# Mutating a minibinder against a bacterial DUF3303 domain-containing protein

Target, a DUF3303 domain-containing protein or one domain of it: MNQDQLAEKCVFNYKDTAMKFMITWSTHTANRHDVFQTFAAMTDADHETDHPGVTVIGRWHDLAAGTGVAICESDDAAAVQGWGLNWNGAIDVEVRSVLDDQEARDVIRNRLGSE

Starting binder, 80 residues: GRKERLRRLLREYARLLEEAGRKKRGEDEAFYVRMSLKYMLFSKAARGEKYSEEELEQREKELREAIEELKEFLRRAAAQ

The two are predicted to dock like this:
């Protein structure tokens, strides 16, 4: 791949690679099972309506602890906050910016690669 | 149509849920949160675009049942 093709690929990947977020949550003991049952009852349509503008990369549940984590992608931080807002009357939600391996390499090399 | 009916029922549910929130006591908190989670699901069905007619029919049935649950709660609360 020549320099122009590589530069074009990097720009295209940067534009197409939206920001990544890690969402963690914790249910409250008093309503934990109601939250679980609500999630289990959600259809694909419910999920798509719950987080418009957000692509879920993965979502993992620690049912024993009543907690969980999702990694998602979006170009709109407000959309990720809206997803959390749908649920935060019933659960505690935290949202953090994260990077995948290649994004992290790019940042590290840019900031630290001069020595 | 079905979406308009869902929205009308959802507005009634919202009014009842708001009143339940004002009338609930500590022992009612789990009930109130459960009904609030149902409101979240019903809102999605009323606003979402990718629901089949069968899904909307089921959500409408569930919404009507939940409205009756809220009415019964409020009748009991009024008797206290």
């Amino acid at each position: 791949m020549n320099q122009d093709q590589l530069a074009e690929k990097c720009v295209f990947n940067y534009k197409d690679t939206a920001m990544k977020f890690m969402i963690t949550w914790s249910t409250h003991t008093a309503n934990r099972h109601d939250v679980f049952q609500t999630f289990a009852a959600m259809t694909d349509a419910d999920h798509e309506t719950d987080h418009p503008g957000v692509t879920v990369i993965g979502r993992w549940h620690d049912l024993a602890a009543g907690t969980g984590v999702a990694i998602c992608e979006s170009d709109d931080a407000a959309a990720v906050q809206g997803w959390g807002l749908n649920w935060n009357g019933a659960i505690d939600v935290e949202v953090r910016s994260v990077l995948d391996d290649q994004e992290a390499r790019d940042v590290i090399r840019n900031r630290l690669g001069s020595e | 149509g079905r979406k308009e009916r869902l929205r009308r029922l959802l507005r009634e549910y919202a009014r009842l849920l708001e009143e339940a929130g004002r009338k609930k006591r500590g022992e009612d908190e789990a009930f109130y949160v459960r009904m609030s989670l149902k409101y979240m699901l019903f809102s999605k069905a009323a606003r979402g675009e990718k629901y089949s007619e069968e899904e909307l029919e089921q959500r409408e049935k569930e919404l009507r049942e939940a409205i009756e649950e809220l009415k019964e709660f409020l009748r009991r609360a009024a008797a206290q």

The site is mostly helical and mixes nonpolar target residues (V35, M42, W87, A90) with acidic ones (D34, D46, E48, D50). Binder helix 2 lies across it, presenting V33, R34, L37, M40, L41 and K44. The following loop adds K50 and Y51, and helix 3 adds E55 and R59.

All structures and outcomes here are computed predictions, with no experimental check. Each mutant is built on the best design so far, called the parent, and compared with it. Mutations always refer to the binder.

## L37Q

Binder L37 sits in helix 2, surrounded by target D34, V35, T38, W87 and A90. Following L37Q, the complex is predicted to be far less stable. The mutant has no reliable placement on the target. A likely cause is that glutamine brings an amide into a largely nonpolar pocket, where it sheds water without finding good hydrogen-bond partners.

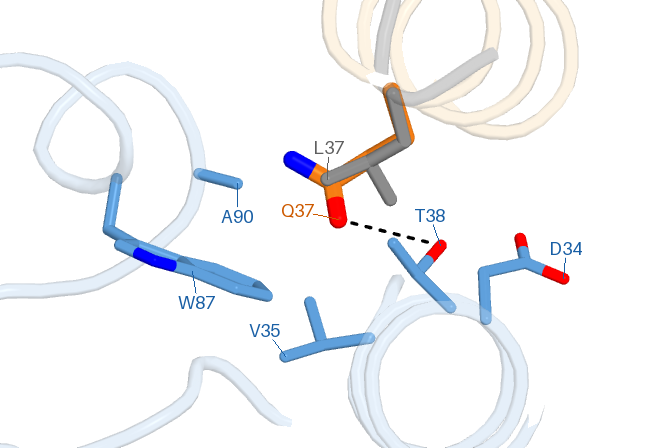
L37Q among target D34, V35, T38, W87 and A90, with the old side chain in gray, the new one in orange and target residues in blue. Throughout, dashed lines are the polar contacts of just the one model drawn; only those that persist from model to model count as bonds in the text.

## L41H

One helical turn along, binder L41 rests against target T38 and M42. The binder bearing L41H is predicted to underperform the parent. H41 only grazes target D46, and binder L37 also loses its contact with target T38. The flat, polar imidazole seems a poor substitute for leucine against these methyl-bearing side chains.

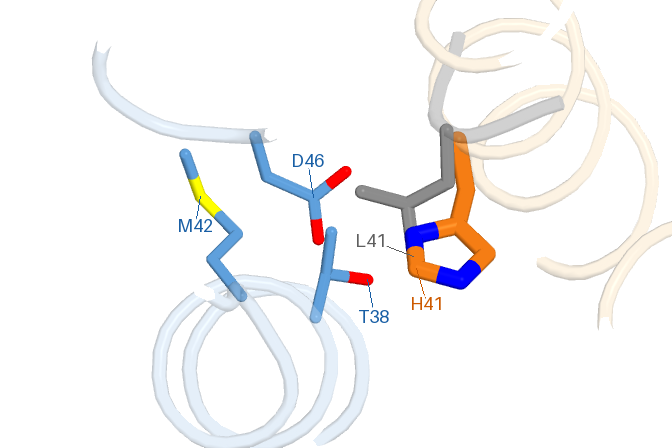
L41H with target T38, M42 and D46.

## L37I

This mutation returns to binder L37, in the pocket around target V35, W87 and A90. Relative to the parent, L37I is expected to bind worse. Its pose is too uncertain for contacts to be read. Isoleucine matches leucine in size and nonpolar character but branches closer to the backbone, which suggests that the pocket is sensitive to shape.

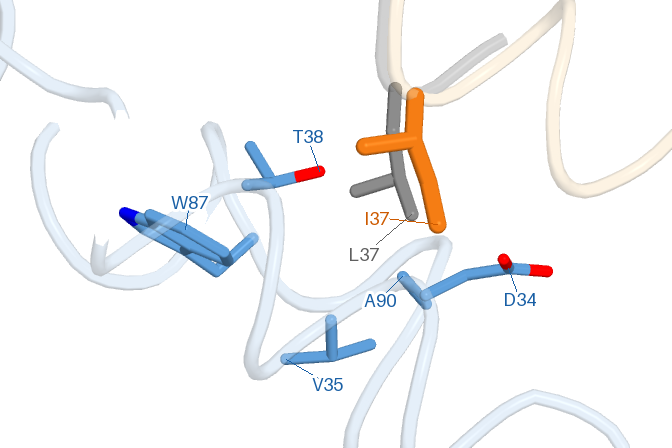
L37I with target D34, V35, T38, W87 and A90.

## Y51N

Binder Y51, in the loop, lies against target A45 and D46 and hydrogen-bonds to D46. Incorporating Y51N leaves predicted affinity about the same, and the parent is kept. N51 retains the A45 contact and the hydrogen bond, although binder L41 parts from target T38 and binder E55 loses its hydrogen bond to target T43. A donor for D46 may matter more here than a large ring.

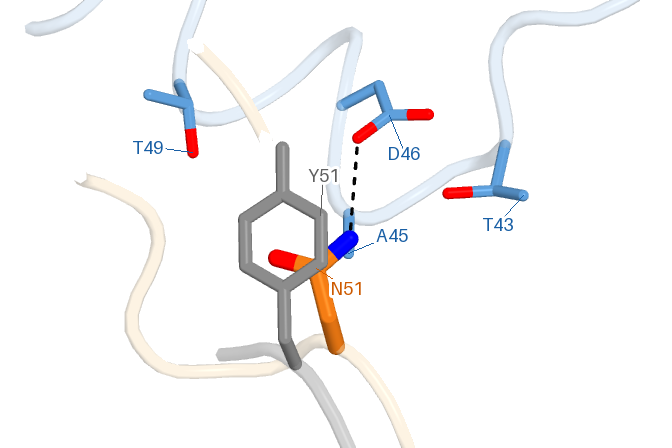
Y51N with target T43, A45, D46 and T49.

## R34N+L37T

In helix 2, binder R34 leans on target D34, while binder L37 fills the adjoining pocket. R34N+L37T leaves the modelled hold on the target far looser. No dependable bound arrangement emerges. Threonine is short, branched and partly polar, so it plausibly fills the pocket badly, but a cost from R34N cannot be excluded.

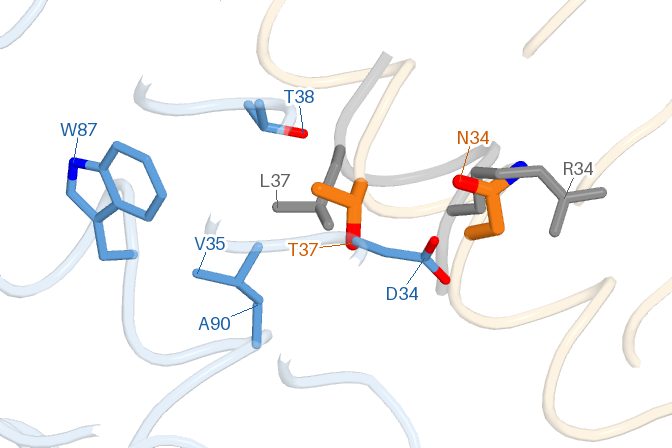
R34N+L37T with target D34, V35, T38, W87 and A90.

## R34K+K50M

Binder R34 touches target D34, and binder K50 forms a salt bridge from the loop to target E48. Following R34K+K50M, the computed complex is about equally stable, so the parent stays. K34 still meets D34, and M50 lies against E48 without pairing charges. The salt bridge appears dispensable when contact remains, unless the two mutations offset each other.

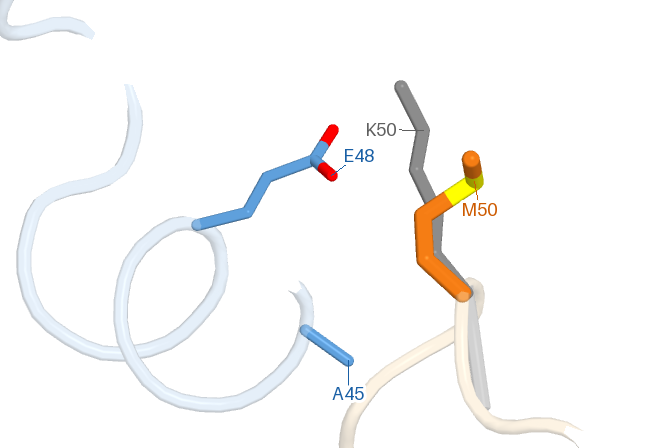
K50M with target A45 and E48.

## Y51F+R59H

Binder Y51 hydrogen-bonds to target D46. Binder R59, in helix 3, forms a salt bridge with that same aspartate and a hydrogen bond to the backbone of target A41. The binder bearing Y51F+R59H falls far short of the parent in the prediction, and it cannot be placed with confidence. Phenylalanine lacks the hydroxyl, and histidine is shorter than arginine and mostly neutral, so together they may leave D46 short of polar partners.

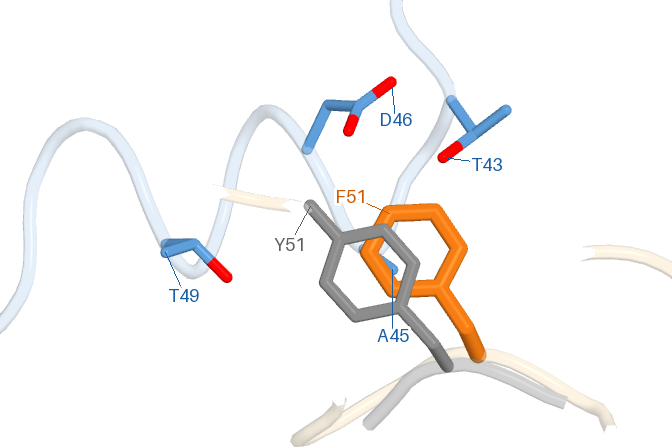
Y51F, laid onto the parent's pose, with target T43, A45, D46 and T49.

## V33A+Y51F

Binder V33, in helix 2, touches target N31, while binder Y51 meets target A45 and D46. Relative to the parent, V33A+Y51F is expected to bind far worse. The pose is again uncertain. Both mutants containing F51 fare badly, consistent with a need for a hydrogen-bond donor there. Neither isolates Y51F, however, and trimming valine to alanine could also cost packing.

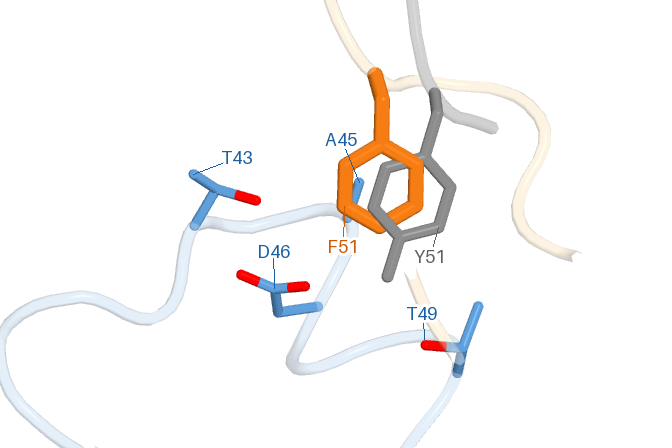
Y51F with target T43, A45, D46 and T49.

## V33H+M40H

Binder V33 contacts target N31, and binder M40, two turns along helix 2, lies against target N86 and W87. Incorporating V33H+M40H sharply reduces predicted affinity. There is no trustworthy pose to inspect. Both mutations put a rigid, polar ring in place of a nonpolar side chain, and either could spoil the fit of the helix.

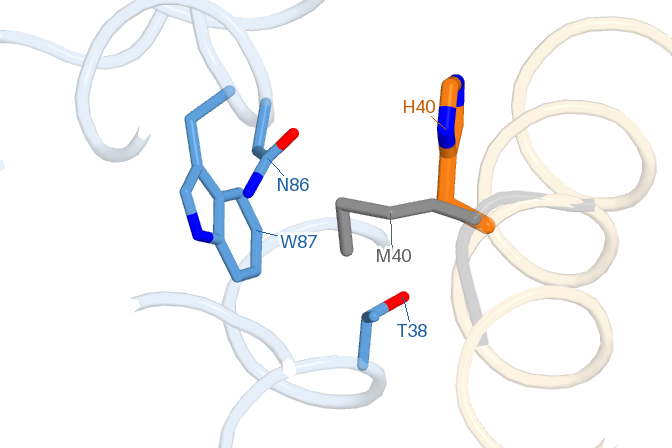
M40H with target T38, N86 and W87.

## K44W+E55L

Binder K44, in helix 2, runs past target D46 and T49 to a salt bridge with D50. Binder E55, in helix 3, hydrogen-bonds to target T43. K44W+E55L leaves the predicted hold about as it was, and neither mutation is carried forward.

W44 spreads over target M42, D46, T49, D50, N86 and W87, and L55 rests on T43. The broader packing may be balanced by losses: the salt bridge and hydrogen bond disappear, as do the contacts of binder L37 with target T38 and binder L41 with target M42.

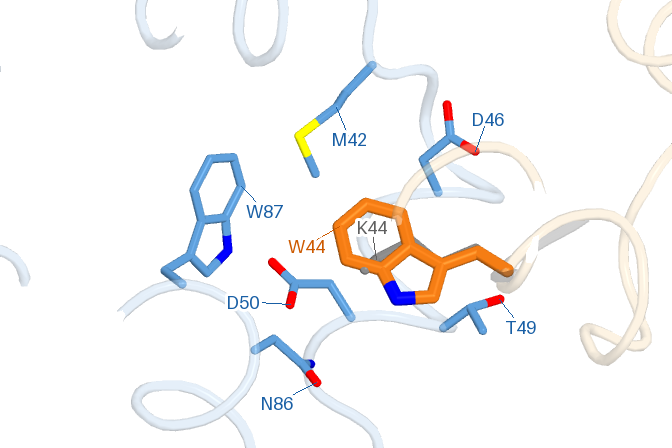
K44W with target M42, D46, T49, D50, N86 and W87.

## Y51H

Binder Y51 covers target A45 and D46 and hydrogen-bonds to the latter. Following Y51H, the complex is predicted to be more stable, and this mutant becomes the parent. H51 keeps the same packing partners and the hydrogen bond, while binder L41 loses touch with target T38. A compact ring that still donates to D46 may sit more comfortably, though the contacts alone do not explain the gain.

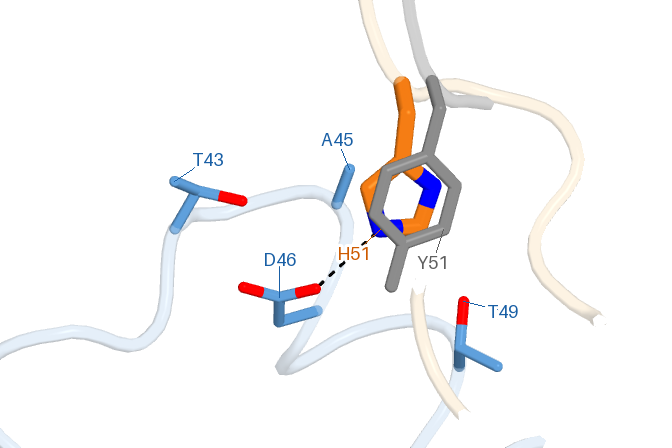
Y51H with target T43, A45, D46 and T49.

## K50Y

In the new parent, binder K50 lies along target E48 and pairs with its charge. The binder bearing K50Y is computed to underperform the parent. Y50 leaves E48 and merely brushes target A45, while binder K44 picks up target M42. Since methionine keeps the E48 contact in the neutral R34K+K50M mutant, the trouble may be a stiff ring that cannot follow the path of a flexible chain.

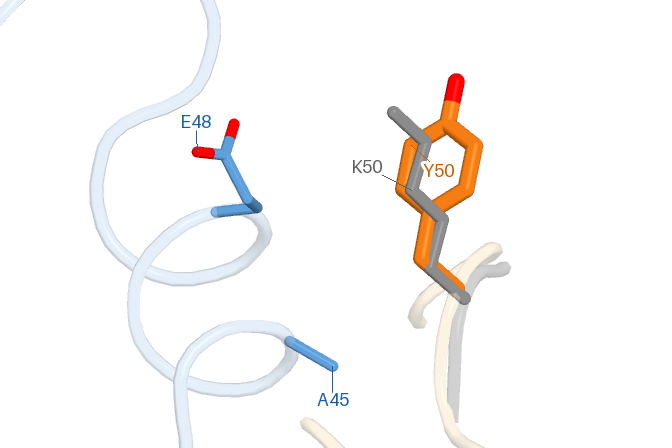
K50Y with target A45 and E48.

## E18D+A30V

Binder E18, in helix 1, has no lasting contact with the target. Binder A30, in helix 2, skims the target's own A30 and D34. Relative to the parent, E18D+A30V is expected to bind better, and both mutations join Y51H in the new parent.

V30 makes a backbone hydrogen bond to target N31. Binder V33 now reaches target A90, and binder R34 gains a salt bridge with target D34. D18 still makes no steady contact, so better seating of helix 2 by valine is a plausible reading, but the two mutations are not tested apart.

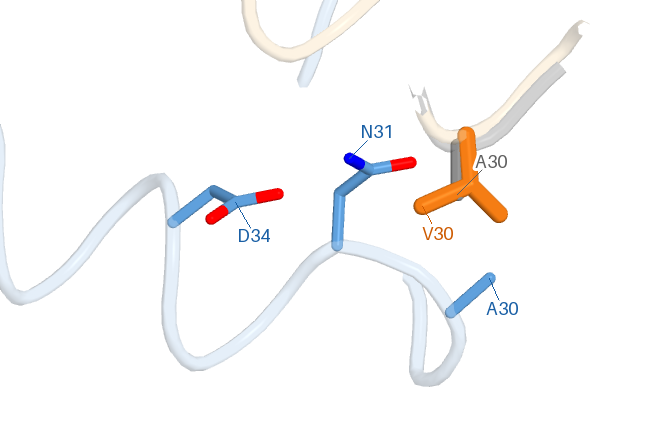
Binder A30V with target A30, N31 and D34.

## A45Q+R59Q

Binder A45, in helix 2, has only a glancing contact with target D46. Binder R59 links D46 to the backbone of target A41. Incorporating A45Q+R59Q is predicted to reduce affinity greatly, and no well-defined complex results. Q59 cannot form a salt bridge, and the larger Q45 may crowd the same aspartate. Either or both could be responsible.

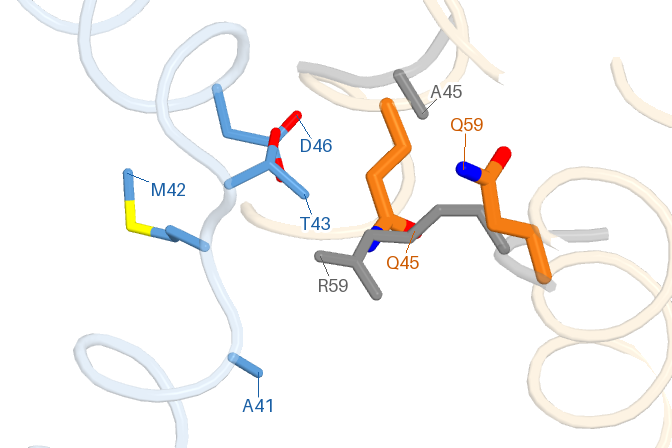
A45Q+R59Q with target A41, M42, T43 and D46.

## K44R

Binder K44 contacts target D46, T49 and D50, forming a salt bridge with D50. K44R leaves the modelled hold looser than the parent's. Yet R44 preserves all these interactions and adds a hydrogen bond to target N86. The contacts do not account for the loss, and an extra hydrogen bond is evidently no guarantee of a better prediction.

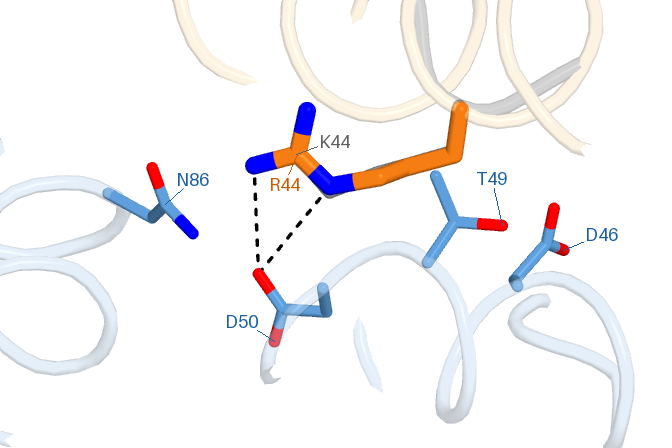
K44R with target D46, T49, D50 and N86.

## L37M+R59K

In this parent, binder L37 touches target D34, V35, W87 and A90, and binder R59 engages target A41 and D46. Following L37M+R59K, the computed complex is far less stable.

M37 keeps leucine's partners, and K59 keeps the D46 salt bridge but drops the hydrogen bond to the A41 backbone. Binder K44 and H51 both lose packing against target D46, and K44 loses its salt bridge to target D50. New contacts from binder V30 to target A30, and from binder K50 to target A45 and T49, do not compensate. The network around D46 seems disturbed, though either mutation could be the cause.

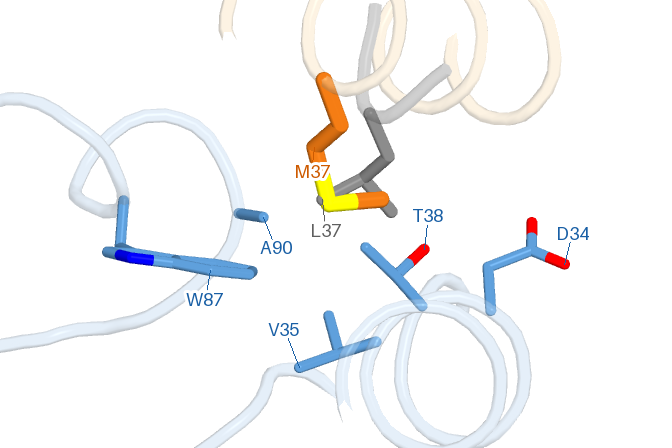
L37M with target D34, V35, T38, W87 and A90.

## R8E+K44Y

Binder R8, in helix 1, makes no persistent target contact. Binder K44 lies against target D46 and T49 and pairs with D50. The binder bearing R8E+K44Y is predicted to outperform the parent and replaces it.

Y44 keeps lysine's packing partners and hydrogen-bonds to target D50 and N86. Binder L37 and L41 regain target T38, and binder R47 reaches target T49. Meanwhile binder V30 loses its hydrogen bond to target N31, and binder V33 leaves target A90. A ring tipped with a hydroxyl may suit this spot by combining packing with polar bonds. E8 stays off the interface, but its reversed charge could also contribute.

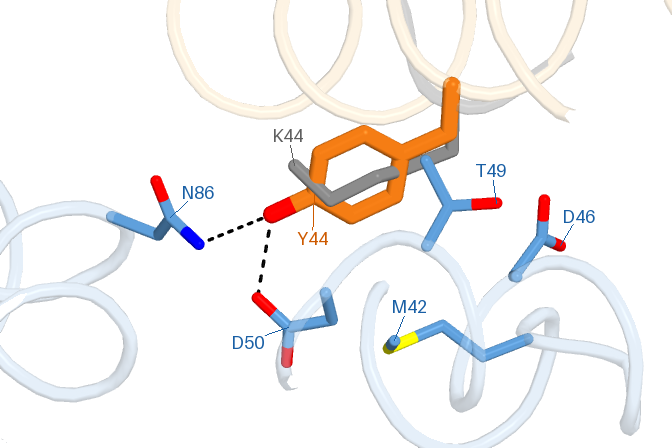
K44Y with target M42, D46, T49, D50 and N86.

## M40R+L41V

Binder M40 rests on target N86 and W87, and binder L41 on target T38 and M42. Relative to the parent, M40R+L41V is expected to bind worse. R40 keeps methionine's partners and hydrogen-bonds to N86, including its backbone, and binder Y44 gains target M42. However, V41 reaches only M42, and binder L37 also loses T38. Thinner packing around T38, or the cost of partly burying arginine, may outweigh the new bonds.

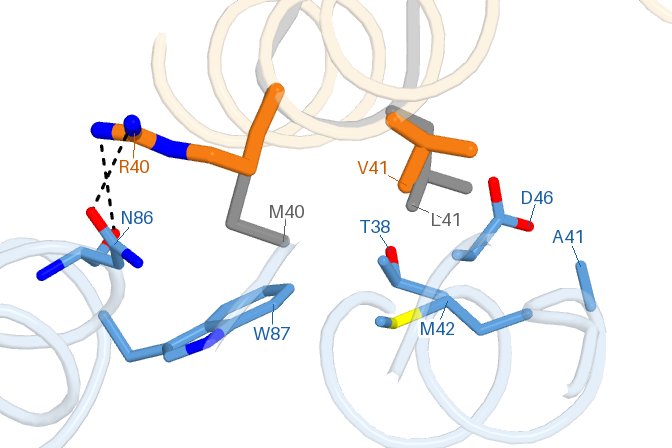
M40R+L41V with target T38, A41, M42, D46, N86 and W87.

## The final design: R8E+E18D+A30V+K44Y+Y51H

The best design overall: GRKERLRELLREYARLLDEAGRKKRGEDEVFYVRMSLKYMLFSYAARGEKHSEEELEQREKELREAIEELKEFLRRAAAQ

It is predicted to bind far better than the starting binder, and its interface is modelled with confidence.

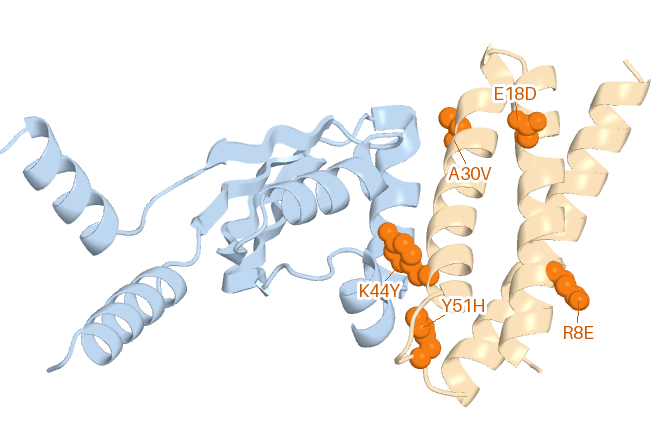
The whole final complex, with the target in pale blue, the binder in pale orange and side chains that differ from the start as orange spheres.

## What this target wants from a binder

The predictions favor a nonpolar face on binder helix 2, with L37 in the pocket around target V35, W87 and A90, M40 against target N86 and W87, and L41 against target T38 and M42. Polar or beta-branched replacements at 37 are disfavored, even isoleucine, as is histidine at 41. Nearby, binder V30, V33 and R34 cover target A30, N31 and D34, respectively.

Around target D46, they favor a hydrogen-bond donor at binder position 51, with histidine the best of those tried, and arginine at 59, which also reaches the backbone of target A41. Every mutant that removes the donor or the arginine fares far worse, although each carries a second mutation. At binder position 44, the preferred design has a tyrosine linking target D50 and N86, whereas arginine does worse than lysine. Position 50 appears to need a flexible chain that reaches target E48, and tyrosine is best avoided there.

Acidic as the site is, the predictions do not demand a positive charge opposite every carboxylate. They favor close nonpolar packing along the helix and well-placed donors beside it.